User: The target is a DUF952 domain-containing protein from Cyanophyceae.

Target sequence: MIFHITTPETWETAQLINKYESTSLEKEGFIHCSTKSQVINIANTFYSDYEQLIVLEINPDKLLAEIKWESPVHPNPDLEYNINDTEKLPHVYGVINLDAVEKIIYLCKDNQGLFKTF

Starting minibinder sequence: NKMSKEEKEFVKEMEKQGKELEKKEGKLSAKELADTLVRLFALEETPRELAPYGKKSMKLYRKVHRMAVKQLKKARKQ

Folding the sequences together gives this model.
């Protein structure tokens, strides 16, 4: 299973248009995903100003788009993921077909303003 | 907190999109509204590359998103 962080609004849009897409497709050629163990660090590093997030749990066997496991790449080094150079992330090279999404996980902040594990 | 140039441009664009949705209510097709939702998402996704936007700016975004969703659902029922 691979995981993708999004917002309630973005997920609602995807359901209304029957596909999940991201501007990263135009800019980088793929949608950024992660493993379960990487999700909370990514959420707290890059999404700290959001009150609630949605995590899509995606079955890679049901994806129509190709998946490549690649090193993290970011145009702004100040916004790099806190992931070492040997850790690879799943990149989805196309839209996410919604029938590959098996679970919707809601993340809310704890008393310290941090997203907690699910 | 002072808004960045990027956040000011985001707020300006959200206000523009909100005004267009109000002005053209009942006149936009389902396709036009779906395209609007994709565009609103693209503008919101930018904060992950530059800097997080503030609570007021994101509240405006969610309001405009709600307007577009409501109009799209209505357009599809007709």
């Amino acid at each position: 299973m691979i995981f993708h962080i999004t917002t309630p609004e973005t997920w609602e849009t995807a359901q209304l248009i029957n596909k999940y897409e991201s501007t990263s497709l135009e800019k980088e050629g793929f949608i950024h995903c992660s493993t379960k163990s990487q999700v909370i660090n990514i959420a707290n590093t890059f999404y700290s100003d959001y009150e609630q997030l949605i995590v899509l749990e995606i079955n890679p066997d049901k994806l129509l788009a190709e998946i490549k496991w690649e090193s993290p790449v970011h145009p702004n080094p100040d916004l790099e993921y806190n992931i070492n150079d040997t850790e690879k992330l799943p990149h989805v090279y196309g839209v996410i077909n919604l029938d590959a999404v098996e679970k919707i996980i809601y993340l809310c902040k704890d008393n310290q303003g941090l997203f907690k594990t699910f | 907190n002072k808004m960045s140039k990027e956040e000011k441009e985001f707020v300006k664009e959200m206000e523009k999109q909100g005004k267009e949705l109000e002005k053209k209510e009942g006149k936009l097709s389902a396709k036009e509204l779906a395209d609007t939702l994709v565009r609103l998402f693209a503008l919101e996704e930018t904060p992950r590359e530059l800097a997080p936007y503030g609570k007021k700016s994101m509240k405006l975004y969610r309001k405009v998103h709600r307007m577009a969703v409501k109009q799209l659902k209505k357009a599809r029922k007709q």

Reply: Every structure and outcome here comes from prediction, not from measurement.

User: What happens on changing the binder's arginine 48 to histidine?

Reply: Arg48 sits in a loop and has no consistent target contact. Computed binding goes down from the starting design, which remains the reference. The variant cannot be placed reliably on the target, and the contacts do not explain why.

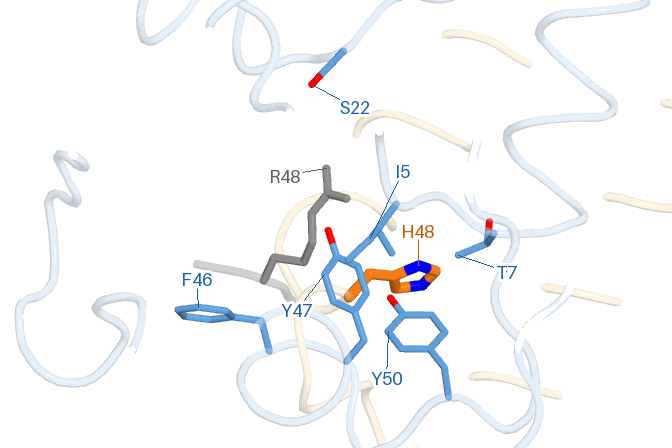
Arginine 48 to histidine, overlaid on the reference pose, with the old side chain gray, the new one orange and target residues, including Phe46 and Tyr47, blue. Throughout, dashed lines are the polar contacts of just the one model drawn; a bond that most other predictions lack is treated as absent in the text.

User: What about histidine 65 to aspartate?

Reply: His65, in helix 3, rests against target Glu9 and hydrogen-bonds to target Glu12. The predicted loss is large. No dependable pose emerges, plausibly because both glutamates repel the new negative charge.

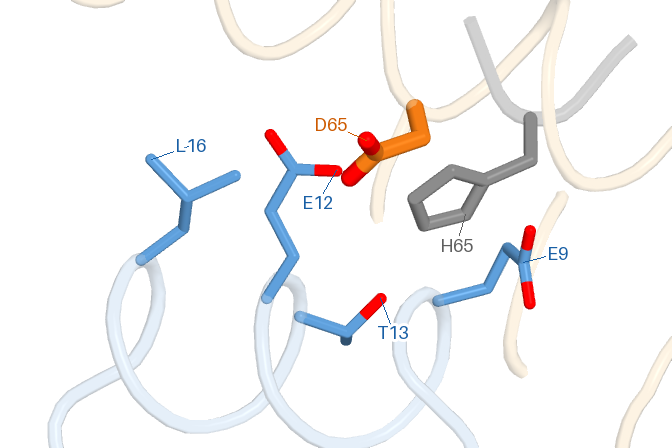
Histidine 65 to aspartate, overlaid on the reference pose, with target Glu9, Glu12 and Thr13.

User: And arginine 62 to alanine?

Reply: Arg62, also in helix 3, lies against target Glu9. The modelled interface deteriorates. The binder's placement becomes uncertain, suggesting that a long, positive side chain suits this acidic patch.

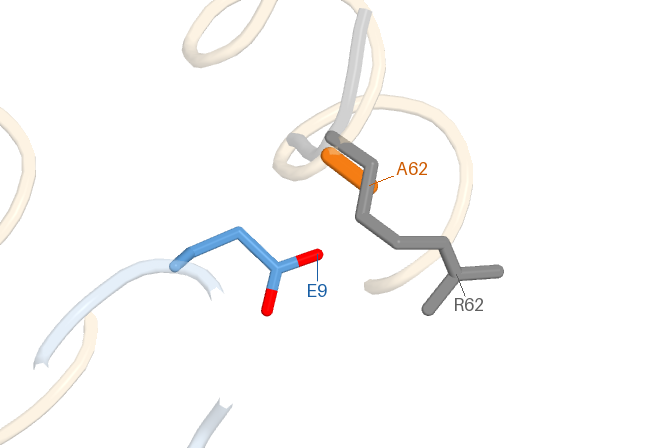
Arginine 62 to alanine beside target Glu9.

User: How does glutamate 44 to glutamine fare?

Reply: Glu44, in helix 2, grazes target Tyr50. Computed binding goes up, and this variant becomes the reference. Gln44 only brushes target Thr10, but binder Arg48 now lies against target His32 and Phe46, hydrogen-bonding to the histidine. Removing the charge may help indirectly by letting the neighbouring loop settle.

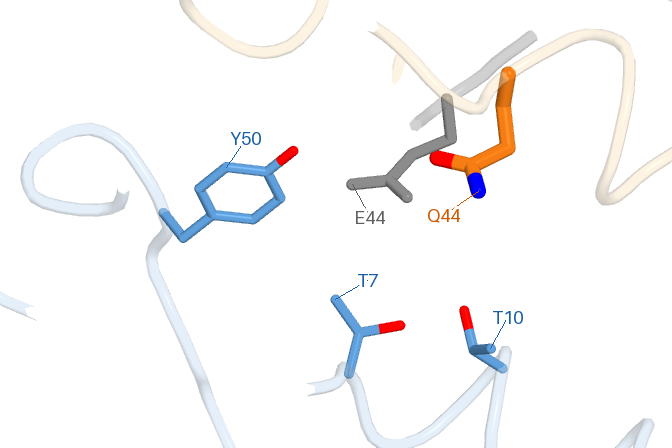
Glutamate 44 to glutamine with target Thr7, Thr10 and Tyr50.

User: What does arginine 48 to histidine do in this reference?

Reply: Here Arg48 starts with those contacts to target His32 and Phe46. The result is a predicted loss. His48 meets target Phe46 and Tyr47, with a hydrogen bond from its backbone to the tyrosine. The binder shifts, gaining some contacts while its Glu49, Ala51 and Pro52 lose target Pro75, Asp49 and Tyr50, respectively. Histidine may favor a less suitable loop arrangement.

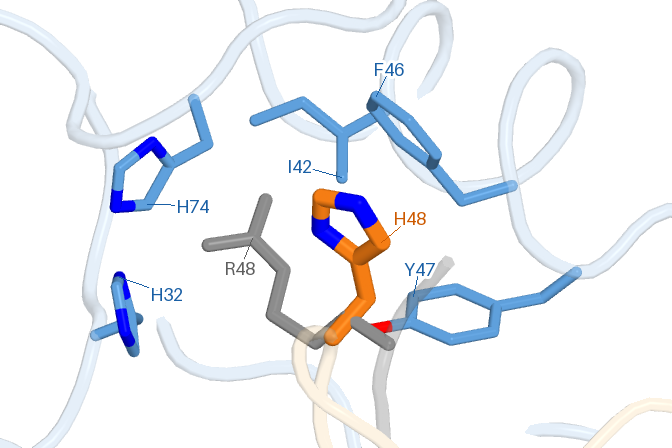
Arginine 48 to histidine with target His32, Phe46 and Tyr47.

User: What about phenylalanine 41 to aspartate?

Reply: Phe41, in helix 2, sits against target Thr10 and Ser22. The modelled interface improves greatly, making this the new reference. Asp41 hydrogen-bonds to target Thr13, which binder Leu37 now touches too. Binder His65 trades its hydrogen bond to target Glu12 for packing there and a bond to the target's Glu9 backbone, while binder Val38 leaves target Ile17. A small hydrogen-bond acceptor probably suits this hydroxyl-rich surface better than a bulky ring.

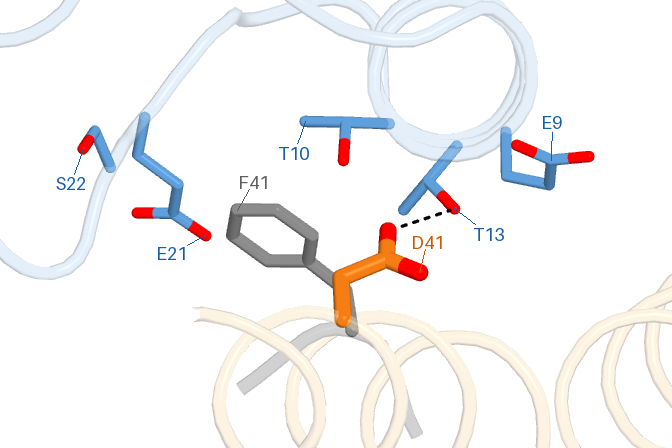
Phenylalanine 41 to aspartate with target Thr10, Thr13 and Ser22.

User: And leucine 37 to phenylalanine?

Reply: Leu37 touches target Thr13 from helix 2. Computed binding goes down sharply. The variant has no reliable pose, perhaps because the rigid ring crowds the spot where binder Asp41 also meets the target.

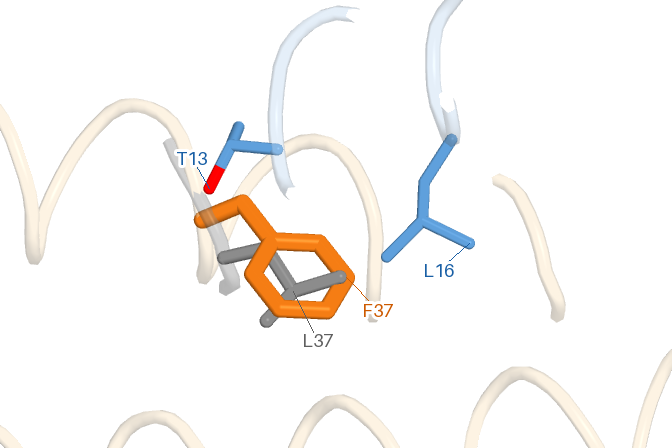
Leucine 37 to phenylalanine with target Thr13 and Leu16.

User: What follows from changing lysine 55 to arginine?

Reply: Lys55, in helix 3, forms a salt bridge with target Glu51. Computed binding is about the same, so the reference keeps lysine. Arginine makes the same bridge, as their shared charge would suggest.

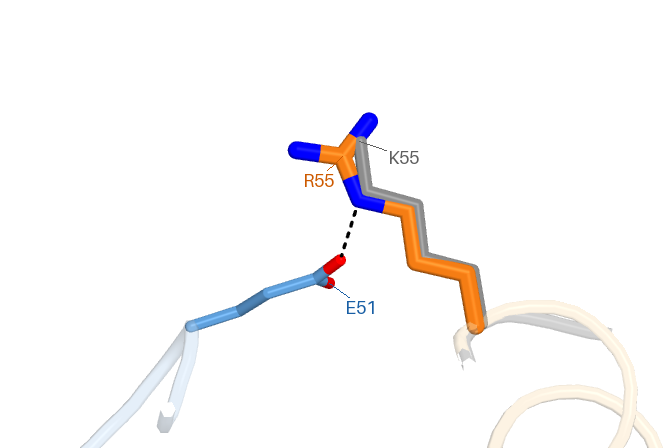
Lysine 55 to arginine beside target Glu51.

User: How about glutamate 45 to asparagine?

Reply: From the loop, Glu45 hydrogen-bonds to target Ser22 and Thr23, including the latter's backbone. The modelled interface deteriorates. Asn45 instead bonds through its own backbone to target Tyr50, and binder Arg48 loses contact with target Phe46. The shorter, neutral side chain probably cannot sustain glutamate's hydrogen-bond network.

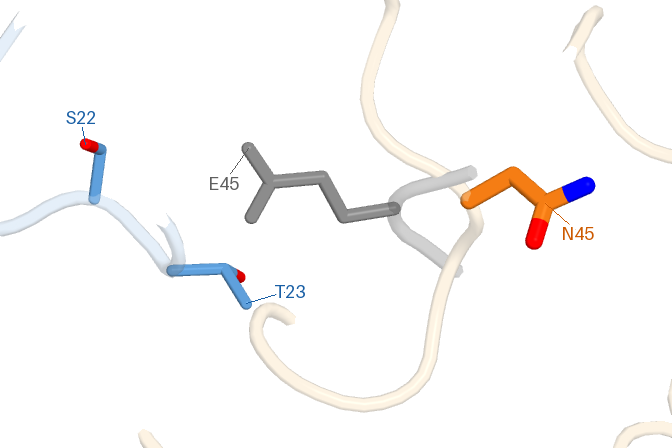
Glutamate 45 to asparagine with target Ser22 and Thr23.

User: And lysine 73 to methionine?

Reply: Lys73, in helix 3, leans on target Leu16. There is no clear predicted change, and the reference stands. Methionine only skims that leucine, so its greater hydrophobicity seems to go unused.

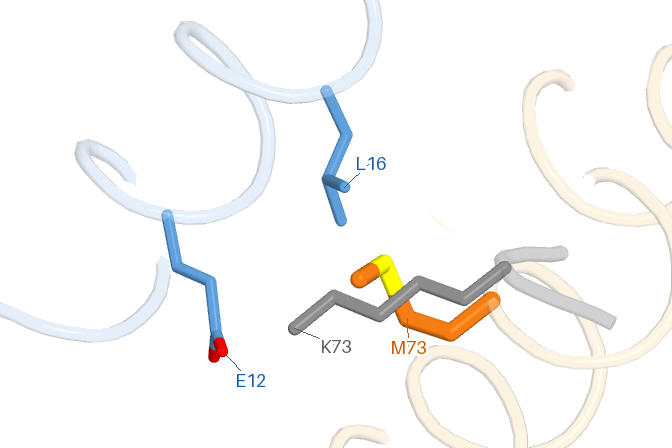
Lysine 73 to methionine with target Glu12 and Leu16.

User: What does alanine 51 to histidine do?

Reply: Ala51, in the loop, contacts target Asp49. Computed binding holds steady, so alanine stays. Histidine keeps the contact and adds a hydrogen bond to the same aspartate, a benefit possibly offset by the cost of displacing water.

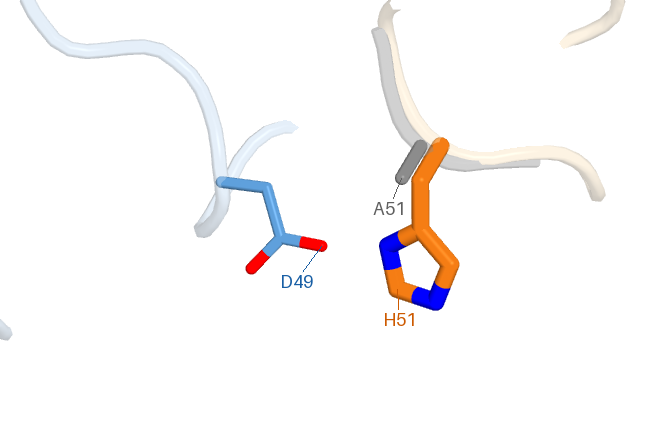
Alanine 51 to histidine beside target Asp49.

User: How does arginine 48 to isoleucine compare?

Reply: Arg48 hydrogen-bonds to target His32 and rests against both it and target Phe46. The modelled interface fares about equally, and arginine is retained. Isoleucine nestles against target Phe46 and Pro75, suggesting that the hydrogen bond is dispensable.

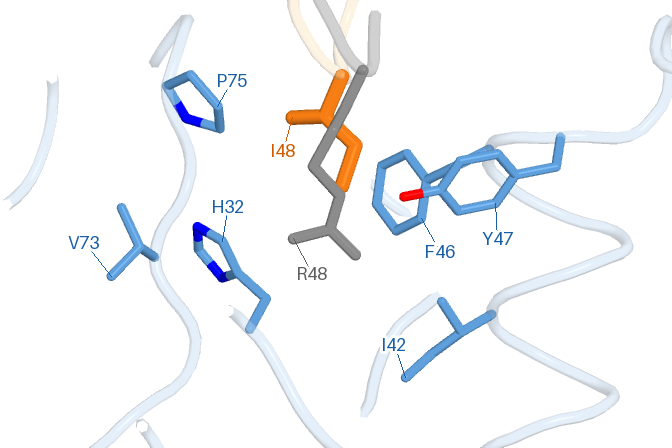
Arginine 48 to isoleucine with target His32, Phe46 and Pro75.

User: What about lysine 24 to serine?

Reply: Lys24, in helix 1, makes no lasting target contact. Computed binding is essentially unchanged, and the reference stays. Serine finds no partner either, consistent with a position away from the interface.

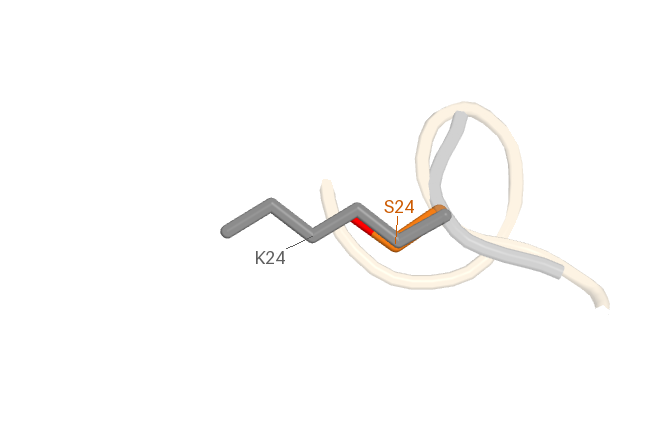
Lysine 24 to serine, with no target residue near enough to draw.

User: And histidine 65 to arginine?

Reply: His65 now lies against target Glu9 and Glu12, hydrogen-bonding to the former's backbone and to target Thr13. This replacement brings a predicted loss. Arginine keeps those contacts and adds a salt bridge to target Glu12, but binder Leu37 and Val69 lose their packing against target Thr13 and Glu12, and binder Glu45 loses its bond to target Ser22. Accommodating the longer side chain may cost more than the bridge provides.

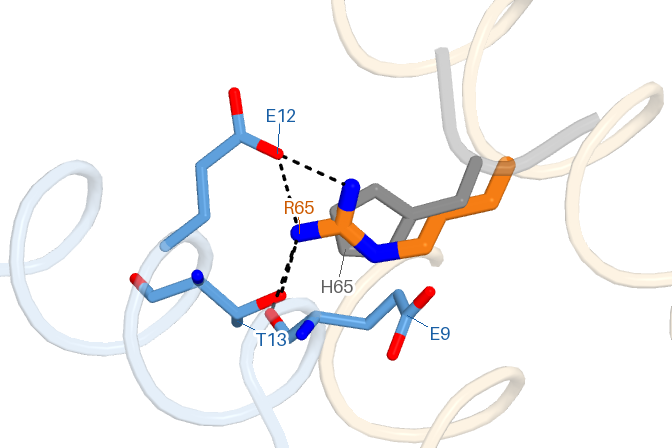
Histidine 65 to arginine with target Glu9, Glu12 and Thr13.

User: What happens with arginine 48 to glutamate?

Reply: The reference's Arg48 engages target His32 and Phe46. Neither a gain nor a loss is predicted, so the replacement is not kept. Glutamate only brushes target Phe46, Tyr47 and Pro75, and binder Glu49 loses contact with that proline. Apparently neither positive charge nor close packing is essential here, which makes the losses with histidine look specific to that residue.

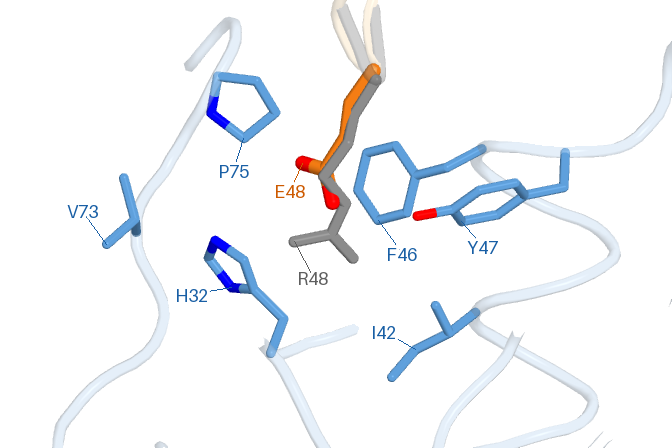
Arginine 48 to glutamate with target His32, Phe46, Tyr47 and Pro75.

User: How about lysine 55 to isoleucine?

Reply: Lys55 pairs with the opposite charge of target Glu51. Computed binding stays roughly level, leaving the reference in place. Isoleucine has no regular target contact, so the salt bridge probably contributes little.

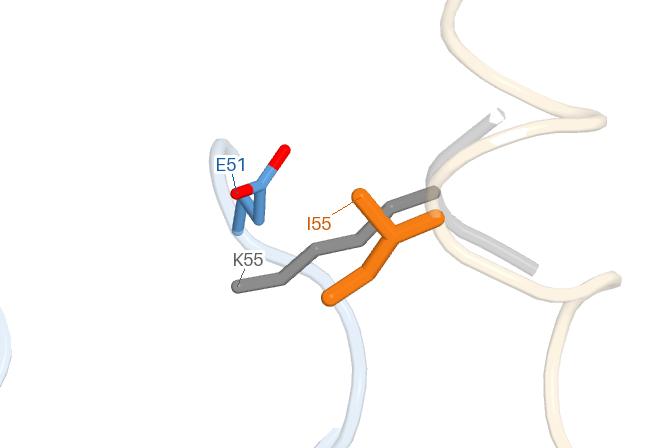
Lysine 55 to isoleucine with target Glu51.

User: Which design comes out best overall?

Reply: It carries glutamate 44 to glutamine and phenylalanine 41 to aspartate, with a large predicted gain over the start and a confidently modelled interface.

Final sequence: NKMSKEEKEFVKEMEKQGKELEKKEGKLSAKELADTLVRLDALQETPRELAPYGKKSMKLYRKVHRMAVKQLKKARKQ

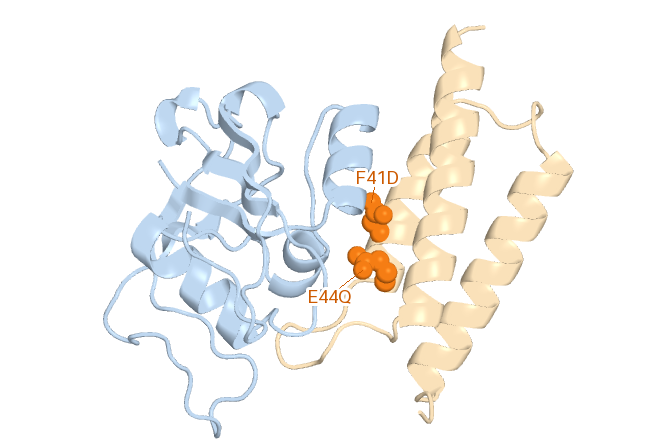
The final complex, with the target pale blue, the binder pale orange and its changed side chains, Asp41 and Gln44, as orange spheres.

User: What does this target want from a binder?

Reply: The predictions favor a close, largely polar fit around target Glu9, Glu12 and Thr13. On the binder, that means a small hydrogen-bond acceptor at 41, leucine at 37, a long positive side chain at 62 and histidine at 65. They also favor neutral glutamine at 44, and glutamate at 45 to reach target Ser22 and Thr23. Binder Val69 and Leu72 cover target Leu16, though no variant tests them.

Binder positions 24, 51, 55 and 73 tolerate the replacements tried, and 48 accepts isoleucine or glutamate. The predictions disfavor phenylalanine at 37 or 41, asparagine at 45, histidine at 48, alanine at 62, and aspartate or arginine at 65. An extra hydrogen bond or salt bridge does not guarantee a predicted gain, especially when other contacts are lost along the way.